Replacements in a nanobody designed against chorismate mutase

Target, a chorismate mutase from Bacillota (possibly one domain of it): METLRTQIDEIDKNLVELFEKRMELSLQIAAYKMRNNLPILNEKREAEVIEKNLSKLKNKDFEGEFIEFFKTIMHLSKQVQIRAFNEHGITIKGV

Starting nanobody: QVQLVESGGGVVQPGRSLRLSCAASGFIDNLLYMGWYRQAPGKQRELVARIFSVSGIINYADSVKGRFTISRDNSKNTMYLQMNSLKPEDTAVYYCAAYELNPRGPSKYHWGQGTQVTVSS

Here is the predicted structure of the unmutated complex.
């Protein structure tokens, strides 16, 4: 029991680090979109992200949870990007 | 509603080929992938092949790699499974499936009625 909890804690440490790195990249993407007058939303790109990563999932029993995981991460990434747009005094259409 | 209609099943000798077709209709704009599953008597339903809607990435079960080819014709909203070098182990009901990605709610599978493929004698 305690060994399994320790292994999960190590995984969670990595999850925290990867979450921060991914959100920092979302801020860089927001900066690029601001410089190039691009929209935050891209539903086709979001489907592509899920497709590419799901194609790599070996244990198909986790398919539903994996899809929800990526939907959630991308939703949060959009929120971070919207906040970055608003903090630079730019009103984001459709938000 | 997504509607899936399979065709092309039958009885064949080992080593022969069959081509399955799946026509999709209805609200098909939100499909993440379409694919083929199969279920042999007394076995769990298993993924055979799938093709992702936007990227076109294809996955195959190891047991069919090199023998089966999935393809699609987007102008007809039709997916195909070319099954070559058929073995008795390929005997199963083959189901067309589509996975609907719902951005605001639960995602779900859509299933066809199935088509029998029998490889024997």
């Amino acid at each position: 029991m305690e060994t399994l909890r320790t292994q999960i804690d190590e995984i969670d440490k990595n999850l925290v680090e990867l979450f921060e790195k991914r959100m920092e990249l979302s801020l860089q993407i927001a900066a690029y979109k601001m410089r190039n007058n691009l929209p935050i939303l891209n539903e086709k790109r979001e489907a592509e992200v899920i497709e590419k990563n799901l194609s790599k999932l070996k244990n198909k029993d986790f398919e539903g949870e994996f899809i929800e995981f990526f939907k959630t991460i991308m939703h949060l990434s959009k929120q971070v990007q919207i906040r970055a747009f608003n903090e630079h005094g730019i009103t984001i259409k459709g938000v | 509603q997504v509607q899936l209609v399979e065709s092309g099943g039958g009885v064949v000798q080992p080593g022969r080929s069959l081509r399955l077709s799946c026509a999709a209709s209805g609200f098909i704009d939100n499909l993440l992938y379409m694919g083929w599953y199969r279920q042999a008597p007394g076995k769990q339903r298993e993924l055979v092949a799938r093709i992702f809607s936007v990227s076109g990435i294809i996955n195959y079960a190891d047991s069919v790699k090199g023998r089966f080819t999935i393809s699609r014709d987007n102008s007809k909203n039709t997916m195909y499974l070319q099954m070559n070098s058929l073995k008795p182990e390929d005997t199963a009901v083959y189901y067309c499936a589509a996975y609907e990605l719902n951005p605001r709610g639960p995602s779900k599978y859509h299933w066809g009625q199935g088509t029998q493929v029998t490889v024997s004698s």

The site was a largely helical surface of the target, where the nonpolar I50, L54 and I67 lay among glutamates and lysines. In the starting model, the binder's CDR1 reached I50, I67 and E63 of the target, CDR2 gathered around E51 and formed a salt bridge with E63, and CDR3 extended to K71. Residues are numbered sequentially along each chain, not by an antibody scheme. All structures and effects described here came from structure prediction, and binding was never measured. Each round applied replacements to the binder that was then the best design so far.

1. V54M and N59D, both in CDR2, were together predicted to be damaging. Binder V54 had rested against target K44, E48 and E51, and binder N59 against target S55. The variant could not be placed reliably, so neither the longer methionine nor the added negative charge could be singled out as the cause.

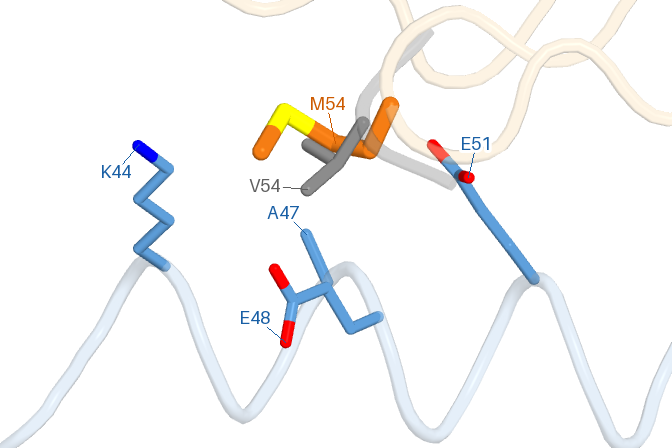
V54M beside target K44, A47, E48 and E51, with the old side chain gray, the new one orange and target residues blue. These views use one predicted model apiece and draw its polar contacts as dashes; only those that persist from model to model count as bonds in the text.

2. The CDR2 pair R50Y and F52Y was predicted to be severely damaging. Binder R50 had formed the salt bridge with target E63 and a hydrogen bond to the backbone of target L54, while binder F52 covered target E51, L54 and S55. No dependable binding geometry emerged. Tyrosine cannot supply arginine's charge, though the extra hydroxyl at position 52 may also have mattered.

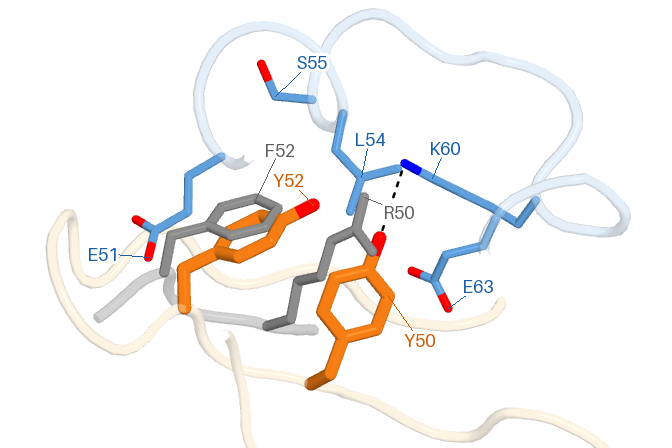
R50Y and F52Y with target E51, L54, S55, K60 and E63.

3. R50Q alone was predicted to be highly damaging. Glutamine can donate hydrogen bonds, but it is neutral and shorter than arginine, and the binder's position became uncertain. This suggested that the interface depended on a positive charge reaching target E63, despite the like charge of target K60 nearby.

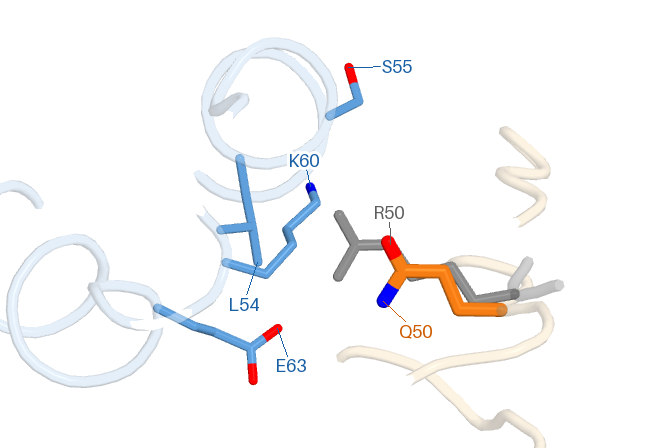
R50Q near target L54, S55, K60 and E63.

4. In CDR3, P103L was predicted to be advantageous and was carried forward. The proline had only grazed target K71, whereas the leucine lay against target E43 and E46, plausibly using the nonpolar stems of those glutamates. Elsewhere, binder L101 met target A47, framework L47 met target K60, and binder N59 gained a hydrogen bond to the backbone of target S55.

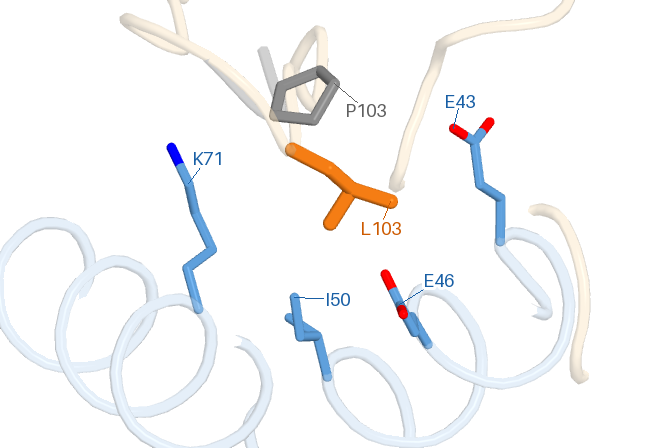
P103L with target E43, E46, I50 and K71.

5. The prediction for R50S in CDR2 was that it would be severely damaging. Serine is too short to reproduce the arginine's contact with target L54 and has no charge to pair with target E63. As with glutamine, the model found no convincing placement.

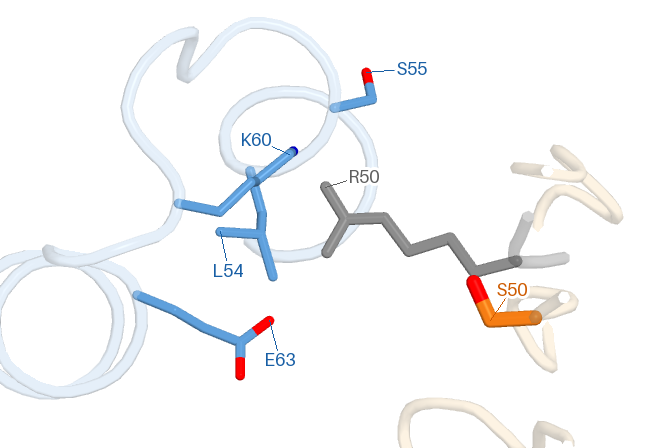
R50S beside target L54, S55, K60 and E63.

6. L32K, in CDR1, was predicted to be strongly damaging. The leucine had sat against target I50 and E51, and the lysine variant had no reliable docked position. A neighbouring glutamate might seem to invite lysine, but the likelier need here was nonpolar cover for target I50.

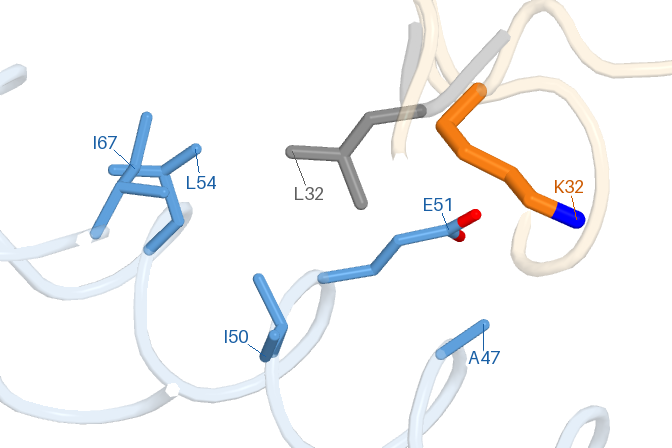
L32K among target A47, I50, E51, L54 and I67.

7. The CDR3 replacement R104S was predicted to be tolerated, leaving the design about level, and was not kept. Binder R104 had formed a salt bridge with target E43, while serine made no lasting contact. Unlike the bridge from binder R50, this one appeared dispensable.

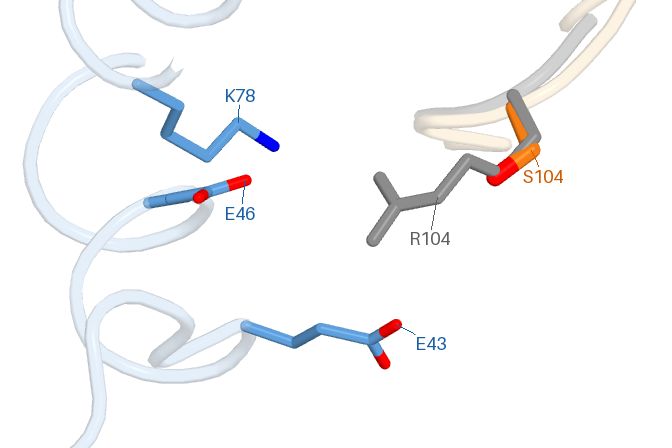
R104S with target E43, E46 and K78.

8. Combining L32F in CDR1 with S53R and S55A in CDR2 was predicted to be very damaging. Both binder serines had hydrogen-bonded to target E51 through their backbones, and binder S55 through its side chain too. The round removed that hydroxyl and added bulk at positions 32 and 53, but without a trustworthy complex the effects could not be separated.

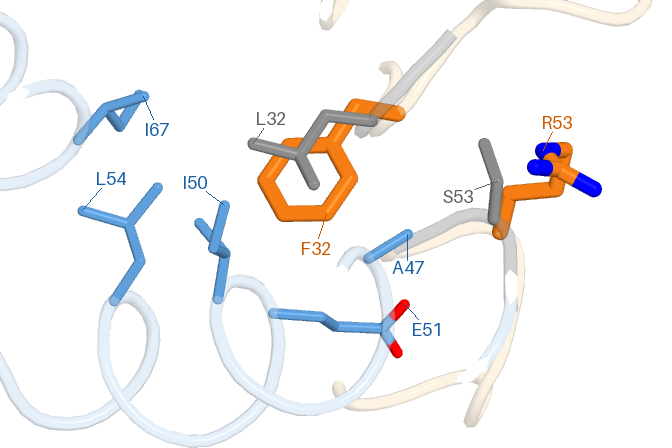
L32F and S53R near target A47, I50, E51, L54 and I67.

9. N59Y in CDR2 was predicted to be damaging. The tyrosine leaned on target K60 and gave up the asparagine's hydrogen bond to the backbone of target S55. Binder L47 lost target K60, and binder R50 lost its hold on target L54, although binder L101 gained contact with target K71. The large ring seemed to unsettle its neighbours.

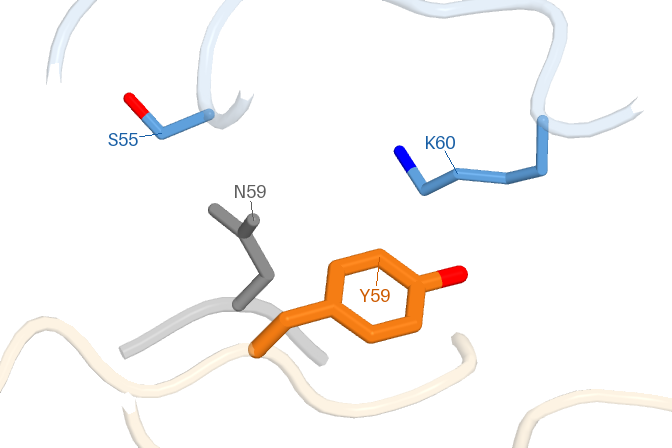
N59Y beside target S55 and K60.

10. Y33N in CDR1, with R50Q and S53L in CDR2, was predicted to be severely damaging. Binder Y33 and R50 had both bonded to target E63, and the backbone of binder S53 to target E51. The variant's placement was unresolved. R50Q had been very costly alone, so this round said little about the other replacements.

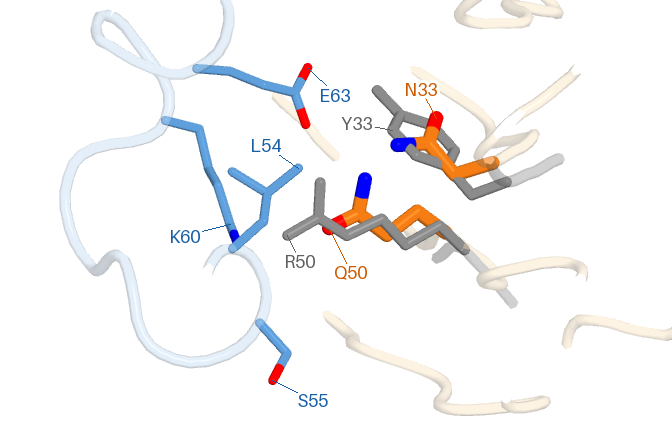
Y33N and R50Q with target L54, S55, K60 and E63.

11. Together, S55T in CDR2 and S107D in CDR3 were predicted to be advantageous, and both were kept. Threonine preserved the hydrogen bonds to target E51 and, with its extra methyl group, added packing against target E48, E51 and K52. Aspartate turned a glancing contact with target K71 into a salt bridge. Either could explain the gain, which came despite binder L47 parting from target K60.

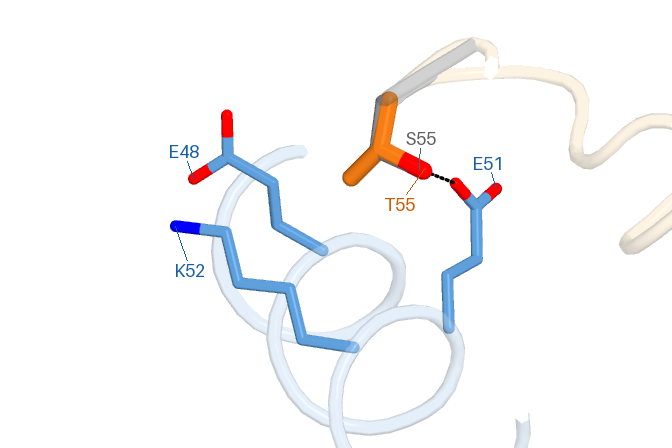
S55T near target E48, E51 and K52.

12. Y33N, T55W and N102Q, one in each CDR, were predicted to be highly damaging. These binder positions had hydrogen-bonded to target E63, E51 and K71 respectively, the last through its backbone. No credible complex was modelled. Loss of the tyrosine's reach and replacement of a small hydroxyl side chain by tryptophan were both plausible causes.

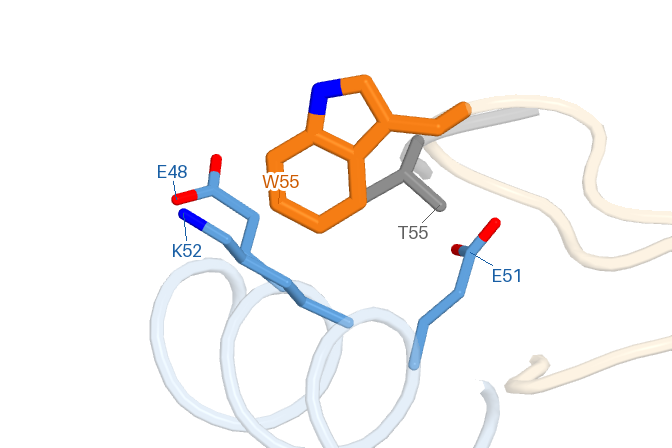
T55W with target E48, E51 and K52.

13. V54I in CDR2, with Y99L and P106E in CDR3, was predicted to be advantageous, and all three entered the best design so far. Isoleucine retained the valine's contacts and also reached target A47. Binder L99 only brushed target I67, where the tyrosine had packed, and position 106 had no stable contact before or after. Binder L47 regained target K60 and binder I57 met target S55, while binder T55 left target E48. Fuller packing at position 54 was a reasonable explanation, but it was not tested alone.

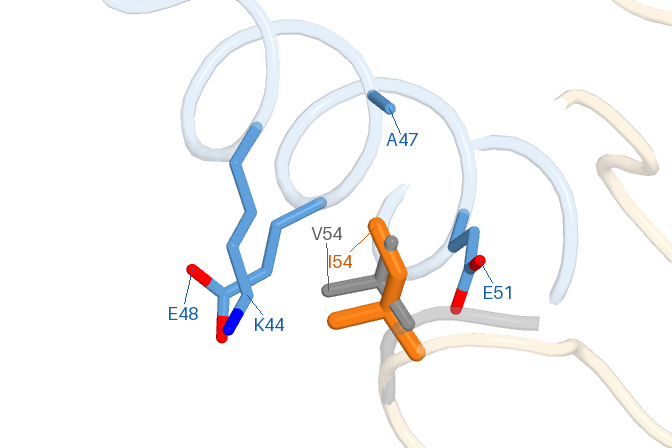
V54I beside target K44, A47, E48 and E51.

14. On its own, Y33S in CDR1 was predicted to be damaging. The tyrosine had lain against target E63 and hydrogen-bonded to it, whereas serine made no persistent contact. A hydroxyl apparently helped here only on a side chain long enough to deliver it.

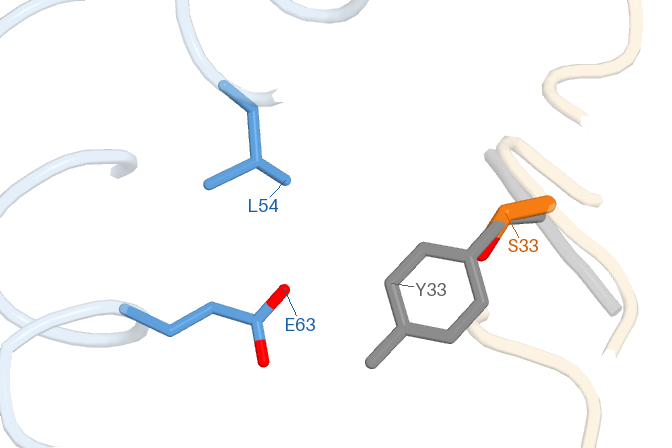
Y33S near target L54 and E63.

15. The round combining T55V in CDR2 with L103Y and Y109H in CDR3 was predicted to be damaging. Valine kept the backbone hydrogen bond to target E51 but lacked the hydroxyl for the side-chain bond. Binder Y103 only skimmed target E43 and E46, binder H109 lost the hydrogen bond to target E63, and the backbone of binder G105 released target K71. Any of these losses could have contributed.

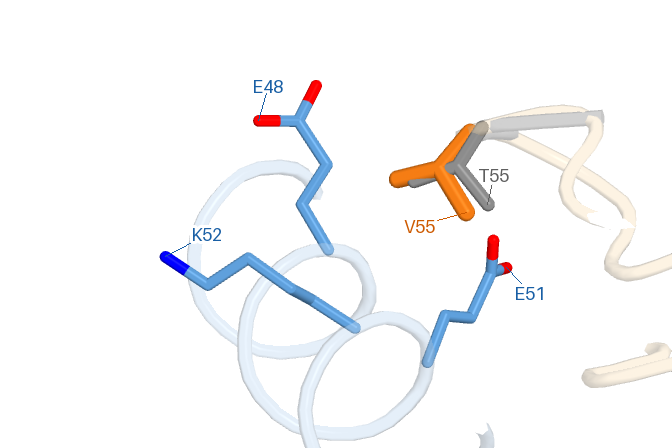
T55V with target E48, E51 and K52.

16. In CDR1, L32N was predicted to be severely damaging. The leucine's packing against target I50 and E51 gave way to faint contacts, and the binder shifted on the target. Asparagine is near leucine in size but polar, so this result, like that for lysine, pointed to a need for nonpolar character.

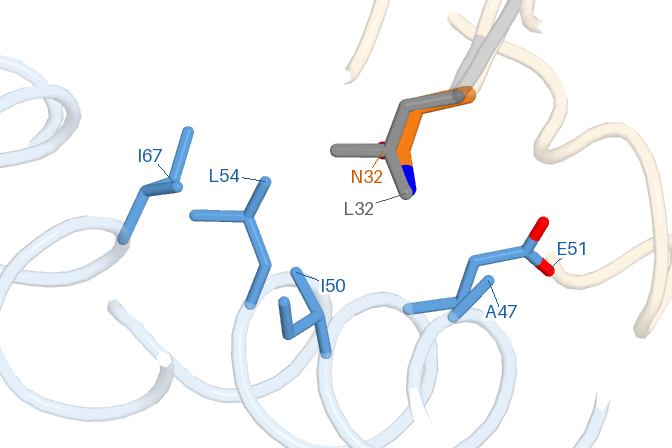
L32N among target A47, I50, E51, L54 and I67.

17. R50N in CDR2, joined by L99I and G105P in CDR3, was predicted to be strongly damaging. Binder N50 had no stable contact, and position 99 stayed marginal. Proline touched target E68, but the backbone bonds from binder positions 102 and 105 to target K71 disappeared. New contacts, including a salt bridge from binder K108 to target E68, did not compensate. The result agreed with every earlier loss of binder R50, though the proline may have added to it.

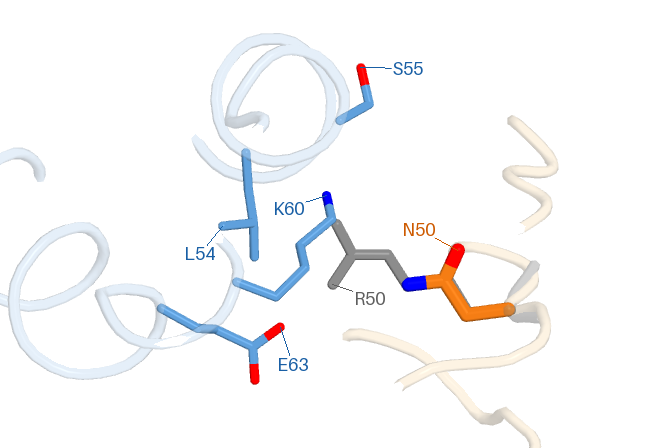
R50N beside target L54, S55, K60 and E63.

18. D29S in CDR1, with N102S and E106P in CDR3, was predicted to be damaging. Binder positions 29 and 106 had no lasting target contact in either form, and S102 kept the backbone bond to target K71, so direct contacts did not explain the result. Binder L101 lost target A47 and binder L103 lost target E43, perhaps reflecting a change in loop shape.

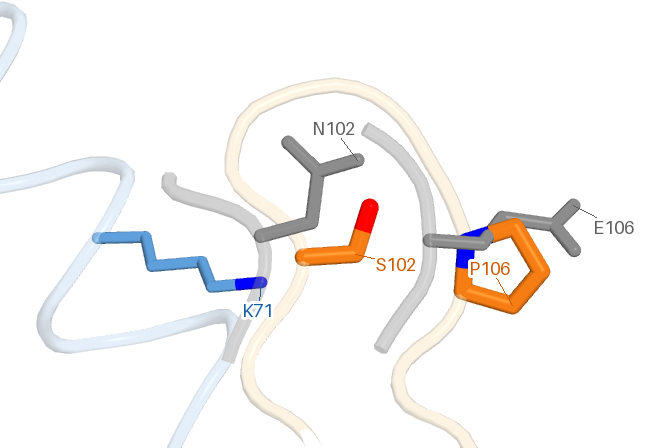
N102S and E106P with target K71.

The best design overall came from round 13 and carried V54I, S55T, Y99L, P103L, P106E and S107D. It was predicted to be far better than the start, with moderate confidence in the modelled interface.

Final nanobody: QVQLVESGGGVVQPGRSLRLSCAASGFIDNLLYMGWYRQAPGKQRELVARIFSITGIINYADSVKGRFTISRDNSKNTMYLQMNSLKPEDTAVYYCAALELNLRGEDKYHWGQGTQVTVSS

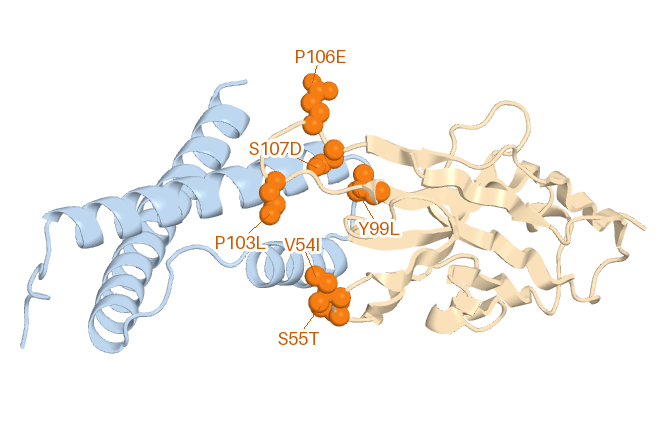
The final complex, with the target pale blue, the binder pale orange and the side chains that differ from the start as orange spheres.

Against this target, the predictions most clearly favored arginine at binder position 50, paired with target E63, and leucine at binder position 32, against target I50. Every variant that replaced either fared far worse. They also favored binder Y33, long enough to hydrogen-bond to target E63, the compact N59 against the target backbone, and leucine over proline at position 103, beside target E43 and E46.

Support for other positions came only from combined replacements. Around target E51, the preferred binder had phenylalanine at 52, serine at 53, a branched nonpolar isoleucine at 54 and a small hydroxyl-bearing threonine at 55. In CDR3 it had Y109 bonded to target E63, and it engaged target K71 with an aspartate at 107 and the backbones of N102 and G105.

The predictions argued against neutral side chains at binder position 50, polar or charged ones at 32, short ones at 33 and a large ring at 59, and less certainly against losing the hydroxyl at 55. Charge pairing alone was a poor guide: the binder's salt bridge to target E63 appeared central, while its bridge to target E43 could be given up with little predicted effect.